# Tuning an antibody against a bacterial HTH cro/C1-type protein

The target is a bacterial HTH cro/C1-type domain-containing protein, possibly just one domain of it.

Target sequence: MSDDVVHNRIAVLRADRRVSRRGLAEALGVHYQTVGYLERGEYAPSLHLALRIARYFDVPVESVFSLEEFPRLT

Starting antibody Fv, with its heavy and light chains each numbered sequentially: VH: QVQLVQSGAEVKKPGASVKVSCKASGYNVDDSDLHWVRQAPGQGLEWMGRIIFSAGNTKYAPRLQDRVTMTRDTSTSTVYMELSSLRSEDTAVYYCARLIQSKGPSKNYWGQGTTVTVSS VL: DVVMTQSPLSLPVTLGQPASISCKSSQSLVDSEGGNILNWFQQRPGQSPRRLIYEASKRSSGVPDRFSGSGSGTDFTLKISRVEAEDVGVYYCMQDLEDPWTFGQGTRLEIK

Predicted starting complex, target first:
């Protein structure tokens, strides 16, 4: 599905864990501008990077990335 | 181990184009930005732009954006920098670099450099 | 573009003595999260540059602890506590907060 949008909760998880974009970038081995691009959905990560992000937050990958919009919690 | 291996030296005439390659190995290239930085003889460093390997997204220094194109070949883990309408002031060593927020070995994140000479 | 100004441009130092290099930016390098987005690179003669310091004060892996960075906002300093012969080369500050990324003019460190 080449036109599907990949939704993410990276910014939400970072805020919950009190992790800066720079801190996440350091942990992932990417530039901090790249974390910004990922959060805004400006590109889809590789599968390897997606799994590393999920491992960093200690959640399943489907809790971080989805082809469906994440439900509103309130 | 991380390696960035660049293509060989080039001699060009003014008005021509040059395309420099940078082959990455020793890490998952899909996760990285690759940057191009040049250094004219006896001068400092100038950032030219970057490409995100997995997506192919680019950003270029505004001074060069009309003349520079960065591309990648996912099958060979290689990025390319092409500079057109060459001038004598484009004579420089061109580096590709992996510039990341990481504790990893910093000295292995730059290519060996490619000398481009533009004869006047 | 953010202008990065280094001083001194030439720095002769006696072996074993400290060295200090200043870098000033034309605008604040503090990002939205309060970090200082300033790097220091070393280029030894005939070699590619290597990063010494990121985020103004964080040492990259494999960089000796005699190298330290400090400063905030627009004023930054790289210090070498005891200069060794292998420290000869050119040192550049670089900001990666704003596009285009910009380098200082370089400081040539030499042993006298």
């Amino acid at each position: 599905m080449s036109d599907d949008v990949v939704h993410n909760r990276i910014a939400v998880l970072r805020a919950d864990r009190r992790v800066s974009r720079r801190g996440l970038a350091e942990a992932l081995g990417v530039h901090y501008q790249t974390v910004g691009y990922l959060e805004r959905g400006e590109y889809a990560p590789s599968l390897h990077l997606a799994l590393r992000i999920a491992r960093y937050f200690d959640v399943p990958v489907e809790s971080v990335f989805s082809l469906e919009e994440f439900p509103r919690l309130t | 181990q991380v390696q960035l291996v660049q293509s060989g030296a080039e001699v060009k005439k003014p008005g021509a184009s040059v395309k420099v390659s940078c082959k990455a190995s020793g890490y998952n290239v899909d996760d990285s930005d690759l940057h191009w930085v040049r250094q004219a003889p006896g001068q400092g460093l100038e950032w030219m732009g970057r490409i995100i390997f997995s997506a192919g997204n680019t950003k270029y220094a505004p001074r060069l954006q009309d003349r520079v194109t960065m591309t990648r070949d996912t099958s060979t883990s290689t990025v390319y920098m092409e500079l057109s309408s060459l001038r004598s002031e484009d004579t420089a060593v061109y580096y590709c670099a992996r510039l990341i927020q990481s504790k990893g070995p910093s000295k292995n994140y730059w290519g060996q450099g490619t000398t481009v000479t533009v004869s006047s | 573009d953010v202008v990065m100004t280094q001083s001194p441009l030439s720095l002769p130092v006696t072996l074993g003595q400290p060295a200090s290099i200043s870098c000033k930016s034309s605008q604040s390098l503090v990002d939205s999260e309060g970090g200082n987005i300033l790097n220091w690179f070393q280029q030894r003669p005939g070699q590619s540059p290597r990063r010494l310091i990121y985020e103004a004060s964080k040492r990259s892996s494999g960089v000796p602890d005699r190298f330290s960075g400090s400063g905030s906002g627009t004023d930054f300093t790289l210090k070498i506590s005891r200069v060794e012969a292998e420290d000869v080369g050119v040192y550049y500050c670089m900001q990666d907060l704003e596009d285009p990324w910009t380098f200082g003019q370089g400081t040539r460190l030499e042993i006298k």

The structures and outcomes described here are a model's predictions, and none has been verified by measurement.

## 1. Heavy D30->R/D31->G

Is the heavy D30->R/D31->G design going to bind the target worse than the starting antibody, our first template?

Result: Yes, far worse, the model predicts.

In the template, heavy D30 rests against target S46. Heavy D31 hydrogen-bonds to target S46 and H48, touches L49 and forms a salt bridge with R52. The new design cannot be placed reliably on the target. Losing negative charge near R52 is a plausible cause, though either change could contribute.

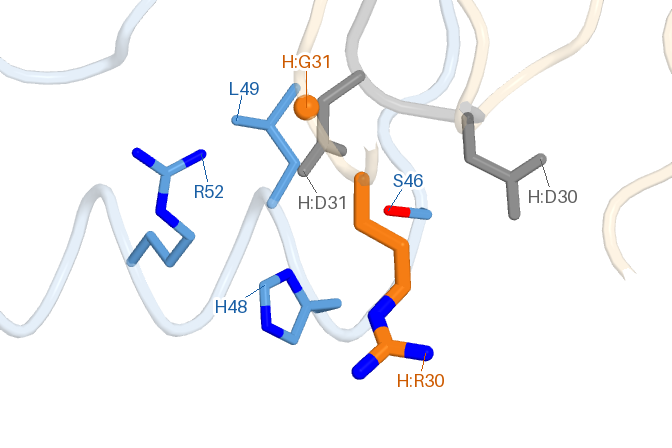
Heavy D30->R/D31->G beside target S46, H48, L49 and R52, with old side chains gray, new ones orange and target residues blue. Dashes in these pictures mark polar contacts in a single prediction; the discussion ignores those that don't recur across predictions.

## 2. Heavy A55->I/light E33->D

Does heavy A55->I/light E33->D compromise recognition of the target?

Result: No, predicted recognition is about the same.

Heavy position 55 touches target Y43 either way. The shorter light D33 keeps the contact with target S20 and the hydrogen bond to the R21 backbone, but gives up the salt bridges to R14 and R22. Its charge may still suit this arginine-rich patch. The template stays.

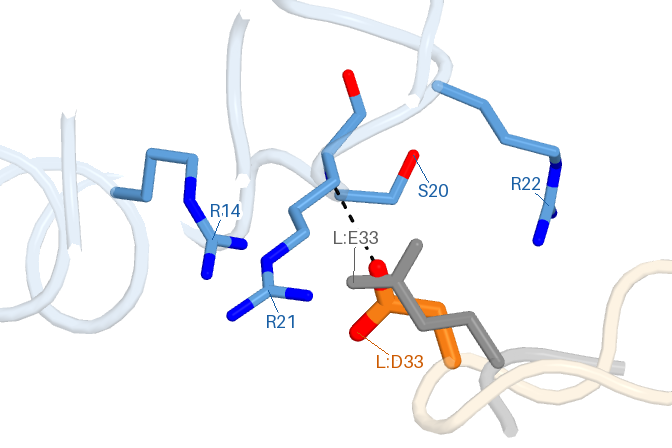
Light E33->D beside target R14, S20, R21 and R22.

## 3. Heavy A55->I

Does heavy A55->I alone improve, impair or maintain binding?

Result: It likely maintains binding.

Isoleucine meets target Y43 just as alanine does, so the extra hydrophobic bulk brings no evident benefit and is not kept. This also suggests that light E33->D is roughly neutral in design 2.

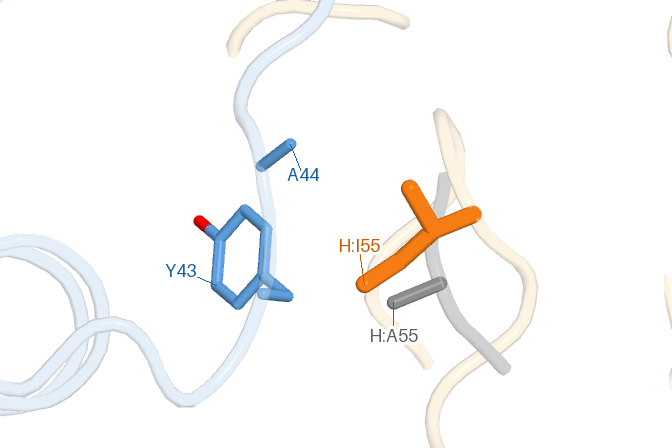
Heavy A55->I beside target Y43 and A44.

## 4. Heavy K103->G/light I37->A

Is binding impaired by heavy K103->G/light I37->A?

Result: Not at all; it's predicted to be enhanced.

Heavy K103, in CDR-H3, only grazes target E26, and glycine makes no lasting contact. Light I37 lies against target Y32, whereas alanine just brushes Y32 and R22. Meanwhile, heavy Q101 gains a hydrogen bond to target R22. Smaller side chains may let the loops settle better, but neither change can be credited alone. This design becomes the template.

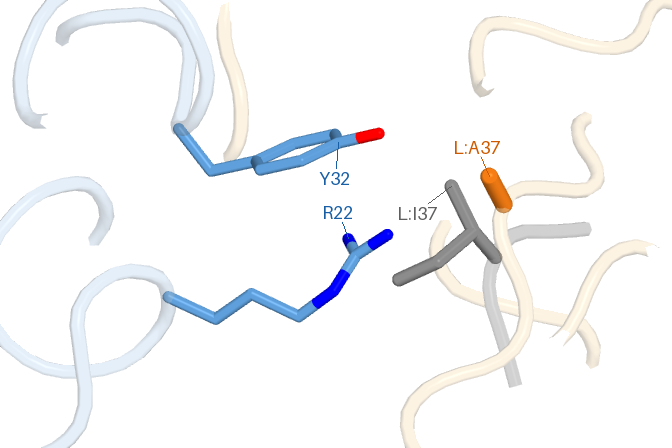
Light I37->A beside target R22 and Y32.

## 5. Heavy R50->H/P105->Y

Is the heavy R50->H/P105->Y design going to bind worse?

Result: Yes, predicted binding is worse.

Heavy R50 touches and hydrogen-bonds to target Y37, while histidine turns to Y43 instead. Heavy position 105 has no stable target contact as either residue. Heavy Q101 also loses its hold on target R22 and A25, perhaps because replacing proline reshapes CDR-H3. Neither change is kept.

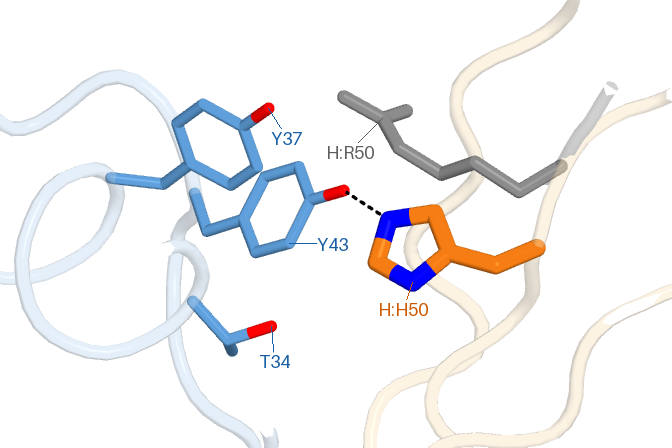
Heavy R50->H beside target T34, Y37 and Y43.

## 6. Heavy I52->M

Does heavy I52->M compromise recognition of the target?

Result: No, modelled recognition improves.

In CDR-H2, isoleucine contacts target Y37 and Y43, while methionine keeps only Y43. Heavy A55 leaves target Y43, and heavy N57 gains a hydrogen bond to the target A44 backbone. A flexible, unbranched side chain may help the loop fit this aromatic surface. This is the new template.

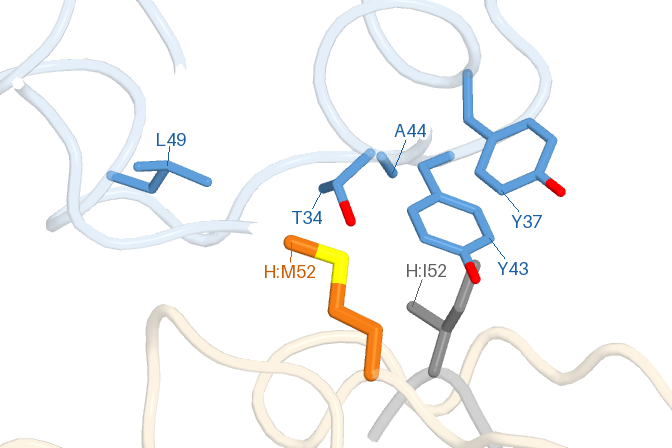
Heavy I52->M beside target T34, Y37, Y43, A44 and L49.

## 7. Heavy A55->D/light A37->E

Will heavy A55->D/light A37->E improve, impair or maintain binding?

Result: It likely impairs binding severely.

Light E37 turns a faint contact with target R22 into a salt bridge, and heavy position 55 shifts from target A44 to Y43. However, hydrogen bonds disappear between heavy D33 and target T34, and between heavy N57 and target A44. A new salt bridge does not guarantee a better interface, and the template stands.

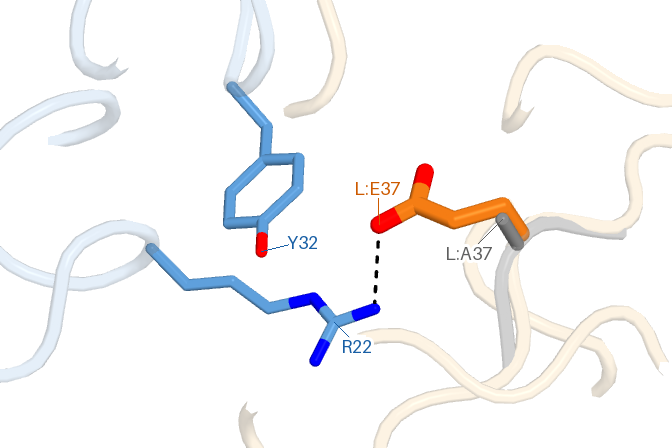
Light A37->E beside target R22 and Y32.

## 8. Light D96->L/W101->S

Is binding impaired by light D96->L/W101->S?

Result: Yes, it's predicted to be badly impaired.

These CDR-L3 residues grip one short stretch of the target. Light D96 hydrogen-bonds to target H31 and makes backbone hydrogen bonds with Y32 and Q33. Light W101 lies against target H31 and Q33 and hydrogen-bonds to the latter. Without the acid and the large ring, the model finds no convincing bound arrangement. The pair is dropped.

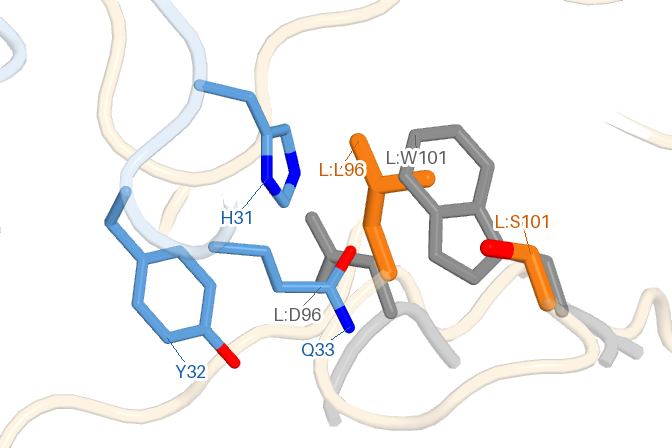
Light D96->L/W101->S laid onto the template's pose, beside target H31, Y32 and Q33.

## 9. Heavy N57->I

Is the heavy N57->I design going to bind worse?

Result: Yes, it is expected to bind worse.

Asparagine hydrogen-bonds to the target backbone at E42 and A44 while touching Y43. Isoleucine keeps the Y43 contact, but its side chain cannot form hydrogen bonds. Nearby, heavy K59 loses its contact with target Y37 and its salt bridge to E42. This edge seems to prefer a polar residue, so N57 stays.

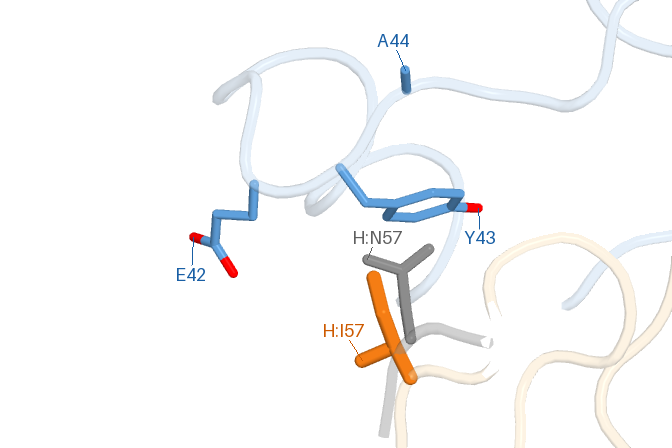
Heavy N57->I beside target E42, Y43 and A44.

## 10. Heavy D31->I/R50->S

Does heavy D31->I/R50->S compromise recognition?

Result: Yes, predicted recognition is severely compromised.

Heavy I31 touches target L49 and R52, but lacks aspartate's hydrogen bond to H48 and salt bridge to R52. Heavy S50 only skims target Y43, where arginine hydrogen-bonds to Q33 and Y37. Both changes remove polar interactions, so the blame cannot be divided, and neither is kept.

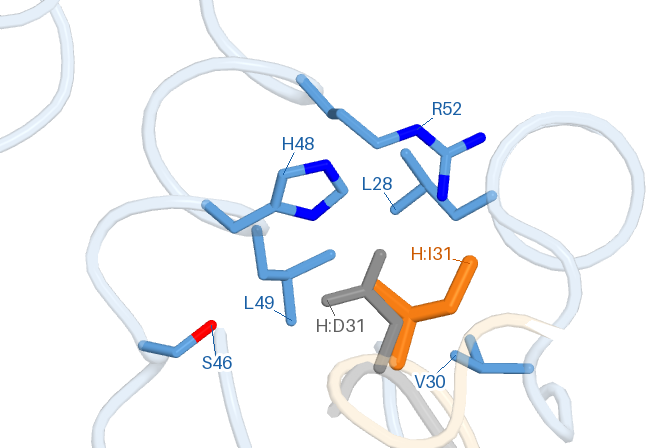
Heavy D31->I beside target S46, H48, L49 and R52.

## 11. Heavy K59->Y/Q101->W

Does heavy K59->Y/Q101->W improve, impair or maintain binding?

Result: It likely impairs binding, by a wide margin.

Heavy Y59 still meets target Y37 but forfeits lysine's salt bridge to E42. Heavy W101 lies against target R22, H31 and Y32, without glutamine's hydrogen bond to R22 or its backbone pairing with V30. Aromatic bulk appears to be a poor substitute for these polar links. The template is unchanged.

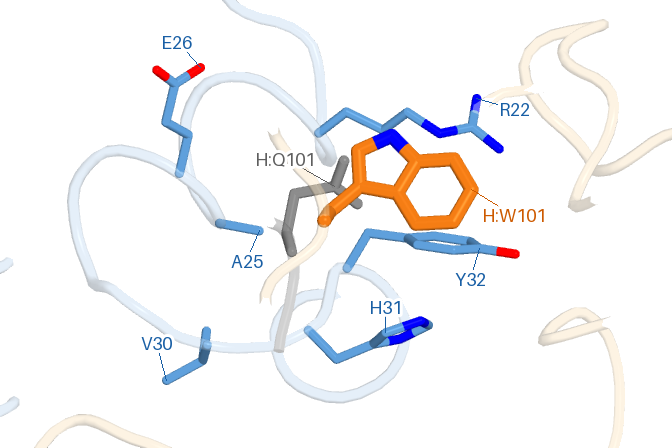
Heavy Q101->W beside target R22, A25, E26, V30, H31 and Y32.

## 12. Light E33->Q

Is binding impaired by light E33->Q?

Result: Yes, computed binding is greatly impaired.

Glutamine is about the size of glutamate but uncharged. It still touches target S20 and R21 and bonds to the R21 backbone, yet loses the R14 salt bridge and the bond to the R22 backbone. Since aspartate is tolerated in design 2 even without salt bridges, negative charge seems to matter more than any particular pairing. Glutamate stays.

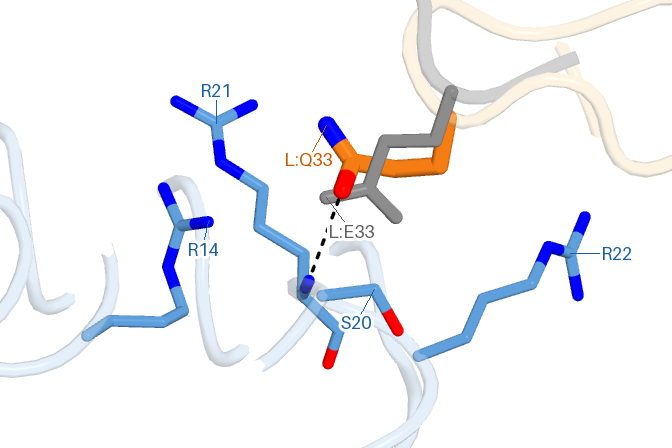
Light E33->Q beside target R14, S20, R21 and R22.

## 13. Heavy G103->H

Is the heavy G103->H design going to bind worse?

Result: No, it is predicted to bind about equally.

Histidine adds a hydrogen bond to target E26 where glycine has no lasting contact, while heavy N57 loses its bond to target A44. The effects may cancel, or both may be minor. The template keeps glycine.

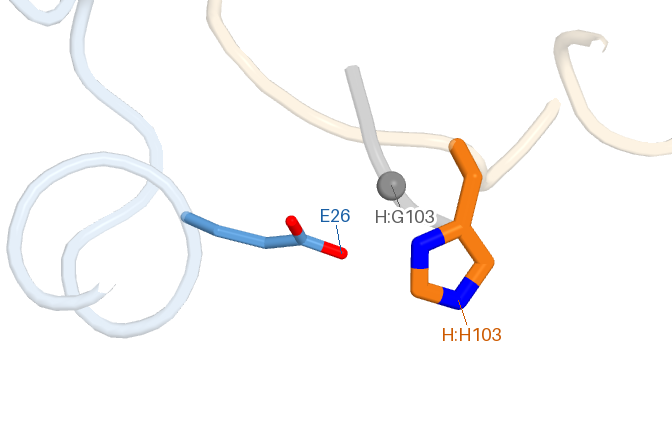
Heavy G103->H beside target E26.

## 14. Heavy M52->I/light L97->H

Does heavy M52->I/light L97->H compromise recognition?

Result: Yes, modelled recognition is compromised.

Heavy position 52 still touches target Y43, and light position 97 keeps its backbone hydrogen bond to target Q33. The losses lie elsewhere: heavy N57 releases target A44, and heavy K59 releases target E42. That fits methionine's advantage in design 6, although the light change may contribute. Neither is carried forward.

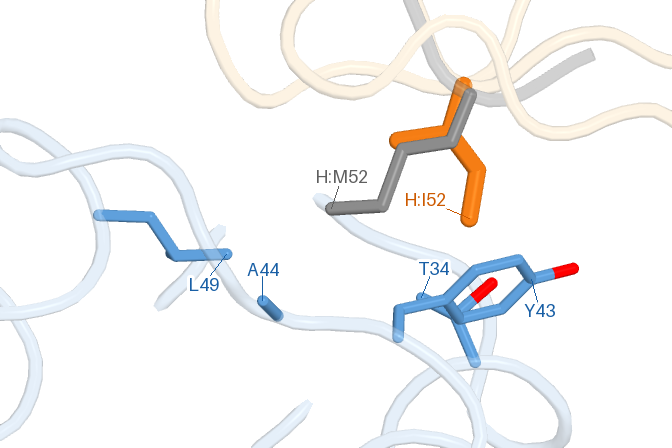
Heavy M52->I beside target T34, Y43, A44 and L49.

## 15. Heavy D31->I/Q101->Y

Will heavy D31->I/Q101->Y improve, impair or maintain binding?

Result: It likely impairs binding sharply.

In the template, heavy D31 holds target H48, L49 and R52, while heavy Q101 engages target R22, A25, E26 and V30. With both replaced, no dependable complex emerges, possibly because separate anchors are disturbed at once. The template stands.

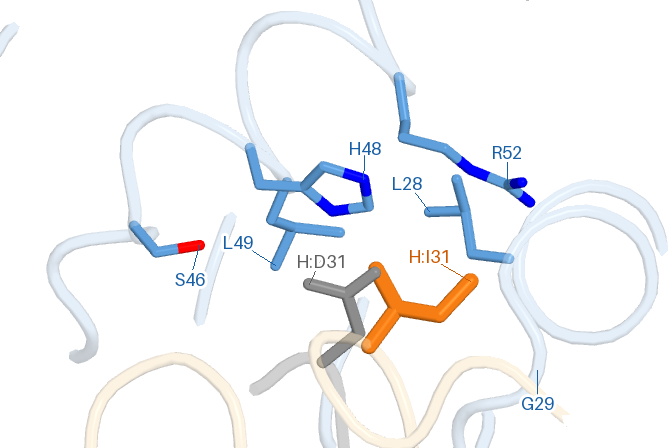
Heavy D31->I beside target S46, H48, L49 and R52.

## 16. Heavy D31->S/light S32->Y

Is binding impaired by heavy D31->S/light S32->Y?

Result: Yes, it's expected to be strongly impaired.

Heavy S31 hydrogen-bonds to target R52 and the L28 backbone, but the salt bridge and the H48 bond are gone. Light Y32 rests on and hydrogen-bonds to target R21, which serine scarcely reaches. Every design lacking heavy D31 fares far worse, which points to the acid, although it is never changed alone. Both changes are dropped.

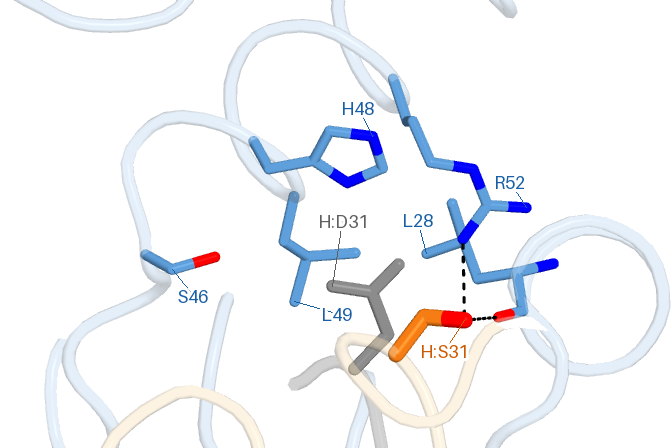
Heavy D31->S beside target L28, S46, H48, L49 and R52.

## 17. Heavy A55->D

Is the heavy A55->D design going to bind worse?

Result: No, predicted binding is better.

Alanine touches target A44. Aspartate touches both Y43 and A44 and hydrogen-bonds to the A44 backbone, a role that heavy N57 gives up. Heavy S54 gains a hydrogen bond to target Y43, and heavy M52 reaches target Y37. This design becomes the template.

Design 7 differs only by light A37->E, which implicates that glutamate in its decline. The lost hydrogen bonds of heavy D33 and N57 do not explain it, since they vanish here too.

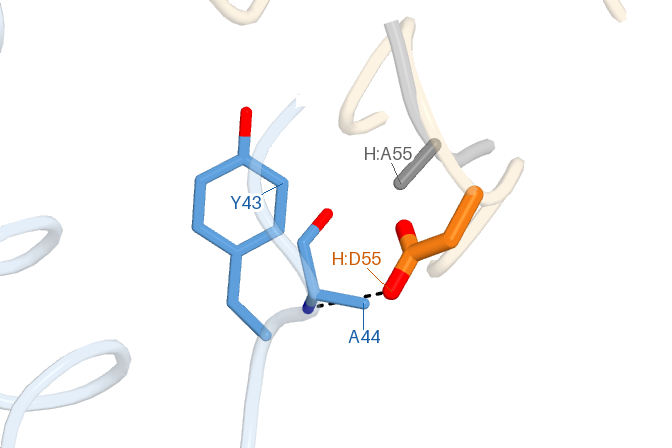
Heavy A55->D beside target Y43 and A44.

## 18. Light E33->T

Does light E33->T compromise recognition?

Result: Yes, predicted recognition is severely compromised.

Short, neutral threonine replaces the glutamate that pairs with target R14 and bonds to the backbone of R21 and R22. The model cannot settle on a bound position. As with glutamine, lost charge is the probable cause, and glutamate stays.

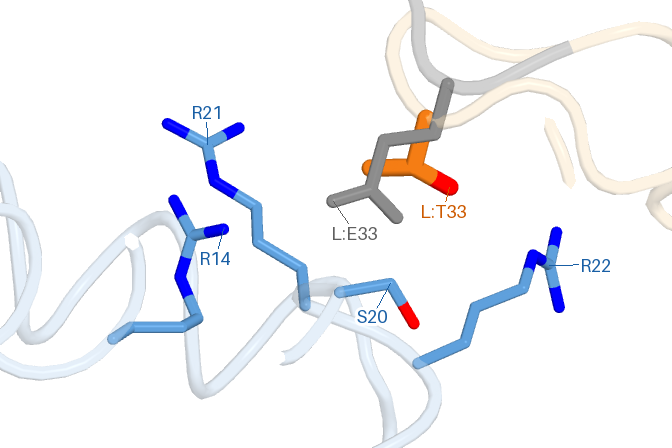
Light E33->T beside target R14, S20, R21 and R22.

## What this target wants from a binder

The best overall is design 17, carrying heavy I52->M/A55->D/K103->G and light I37->A. It is predicted to bind far better than the start, with moderate confidence in its interface.

Final sequence: VH: QVQLVQSGAEVKKPGASVKVSCKASGYNVDDSDLHWVRQAPGQGLEWMGRIMFSDGNTKYAPRLQDRVTMTRDTSTSTVYMELSSLRSEDTAVYYCARLIQSGGPSKNYWGQGTTVTVSS VL: DVVMTQSPLSLPVTLGQPASISCKSSQSLVDSEGGNALNWFQQRPGQSPRRLIYEASKRSSGVPDRFSGSGSGTDFTLKISRVEAEDVGVYYCMQDLEDPWTFGQGTRLEIK

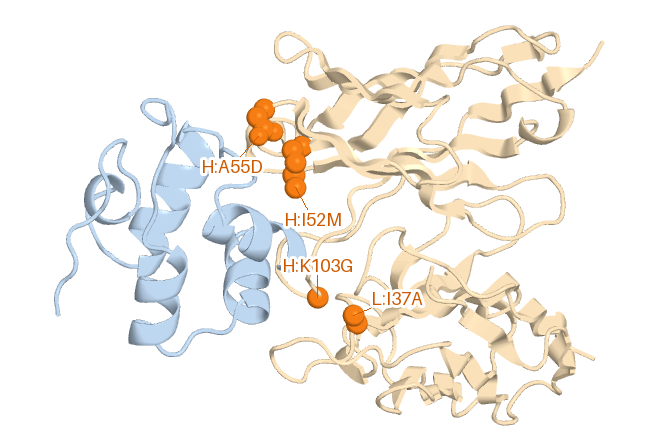
The final complex, with the target pale blue, the binder pale orange and side chains that differ from the start as orange spheres.

The predictions favor acids facing the target's basic patches: heavy D31 at target H48 and R52, and light E33 near target R14. Light D31 and E55, never varied, pair with target R22.

Between those patches, they favor heavy Q101 bonding to target R22 and V30, with acidic light D96 and aromatic light W101 holding target H31 through Q33. Around target Y37, Y43 and A44, they favor flexible methionine at heavy 52 and hydrogen-bonding residues at heavy 55 and 57. Small residues at heavy 103 and light 37 help as a pair.

They argue against neutralizing light E33, putting glutamate at light 37 or making heavy 57 hydrophobic. Paired changes also caution against replacing heavy D31 or R50, stripping light D96 and W101, or trading heavy K59 and Q101 for aromatic bulk.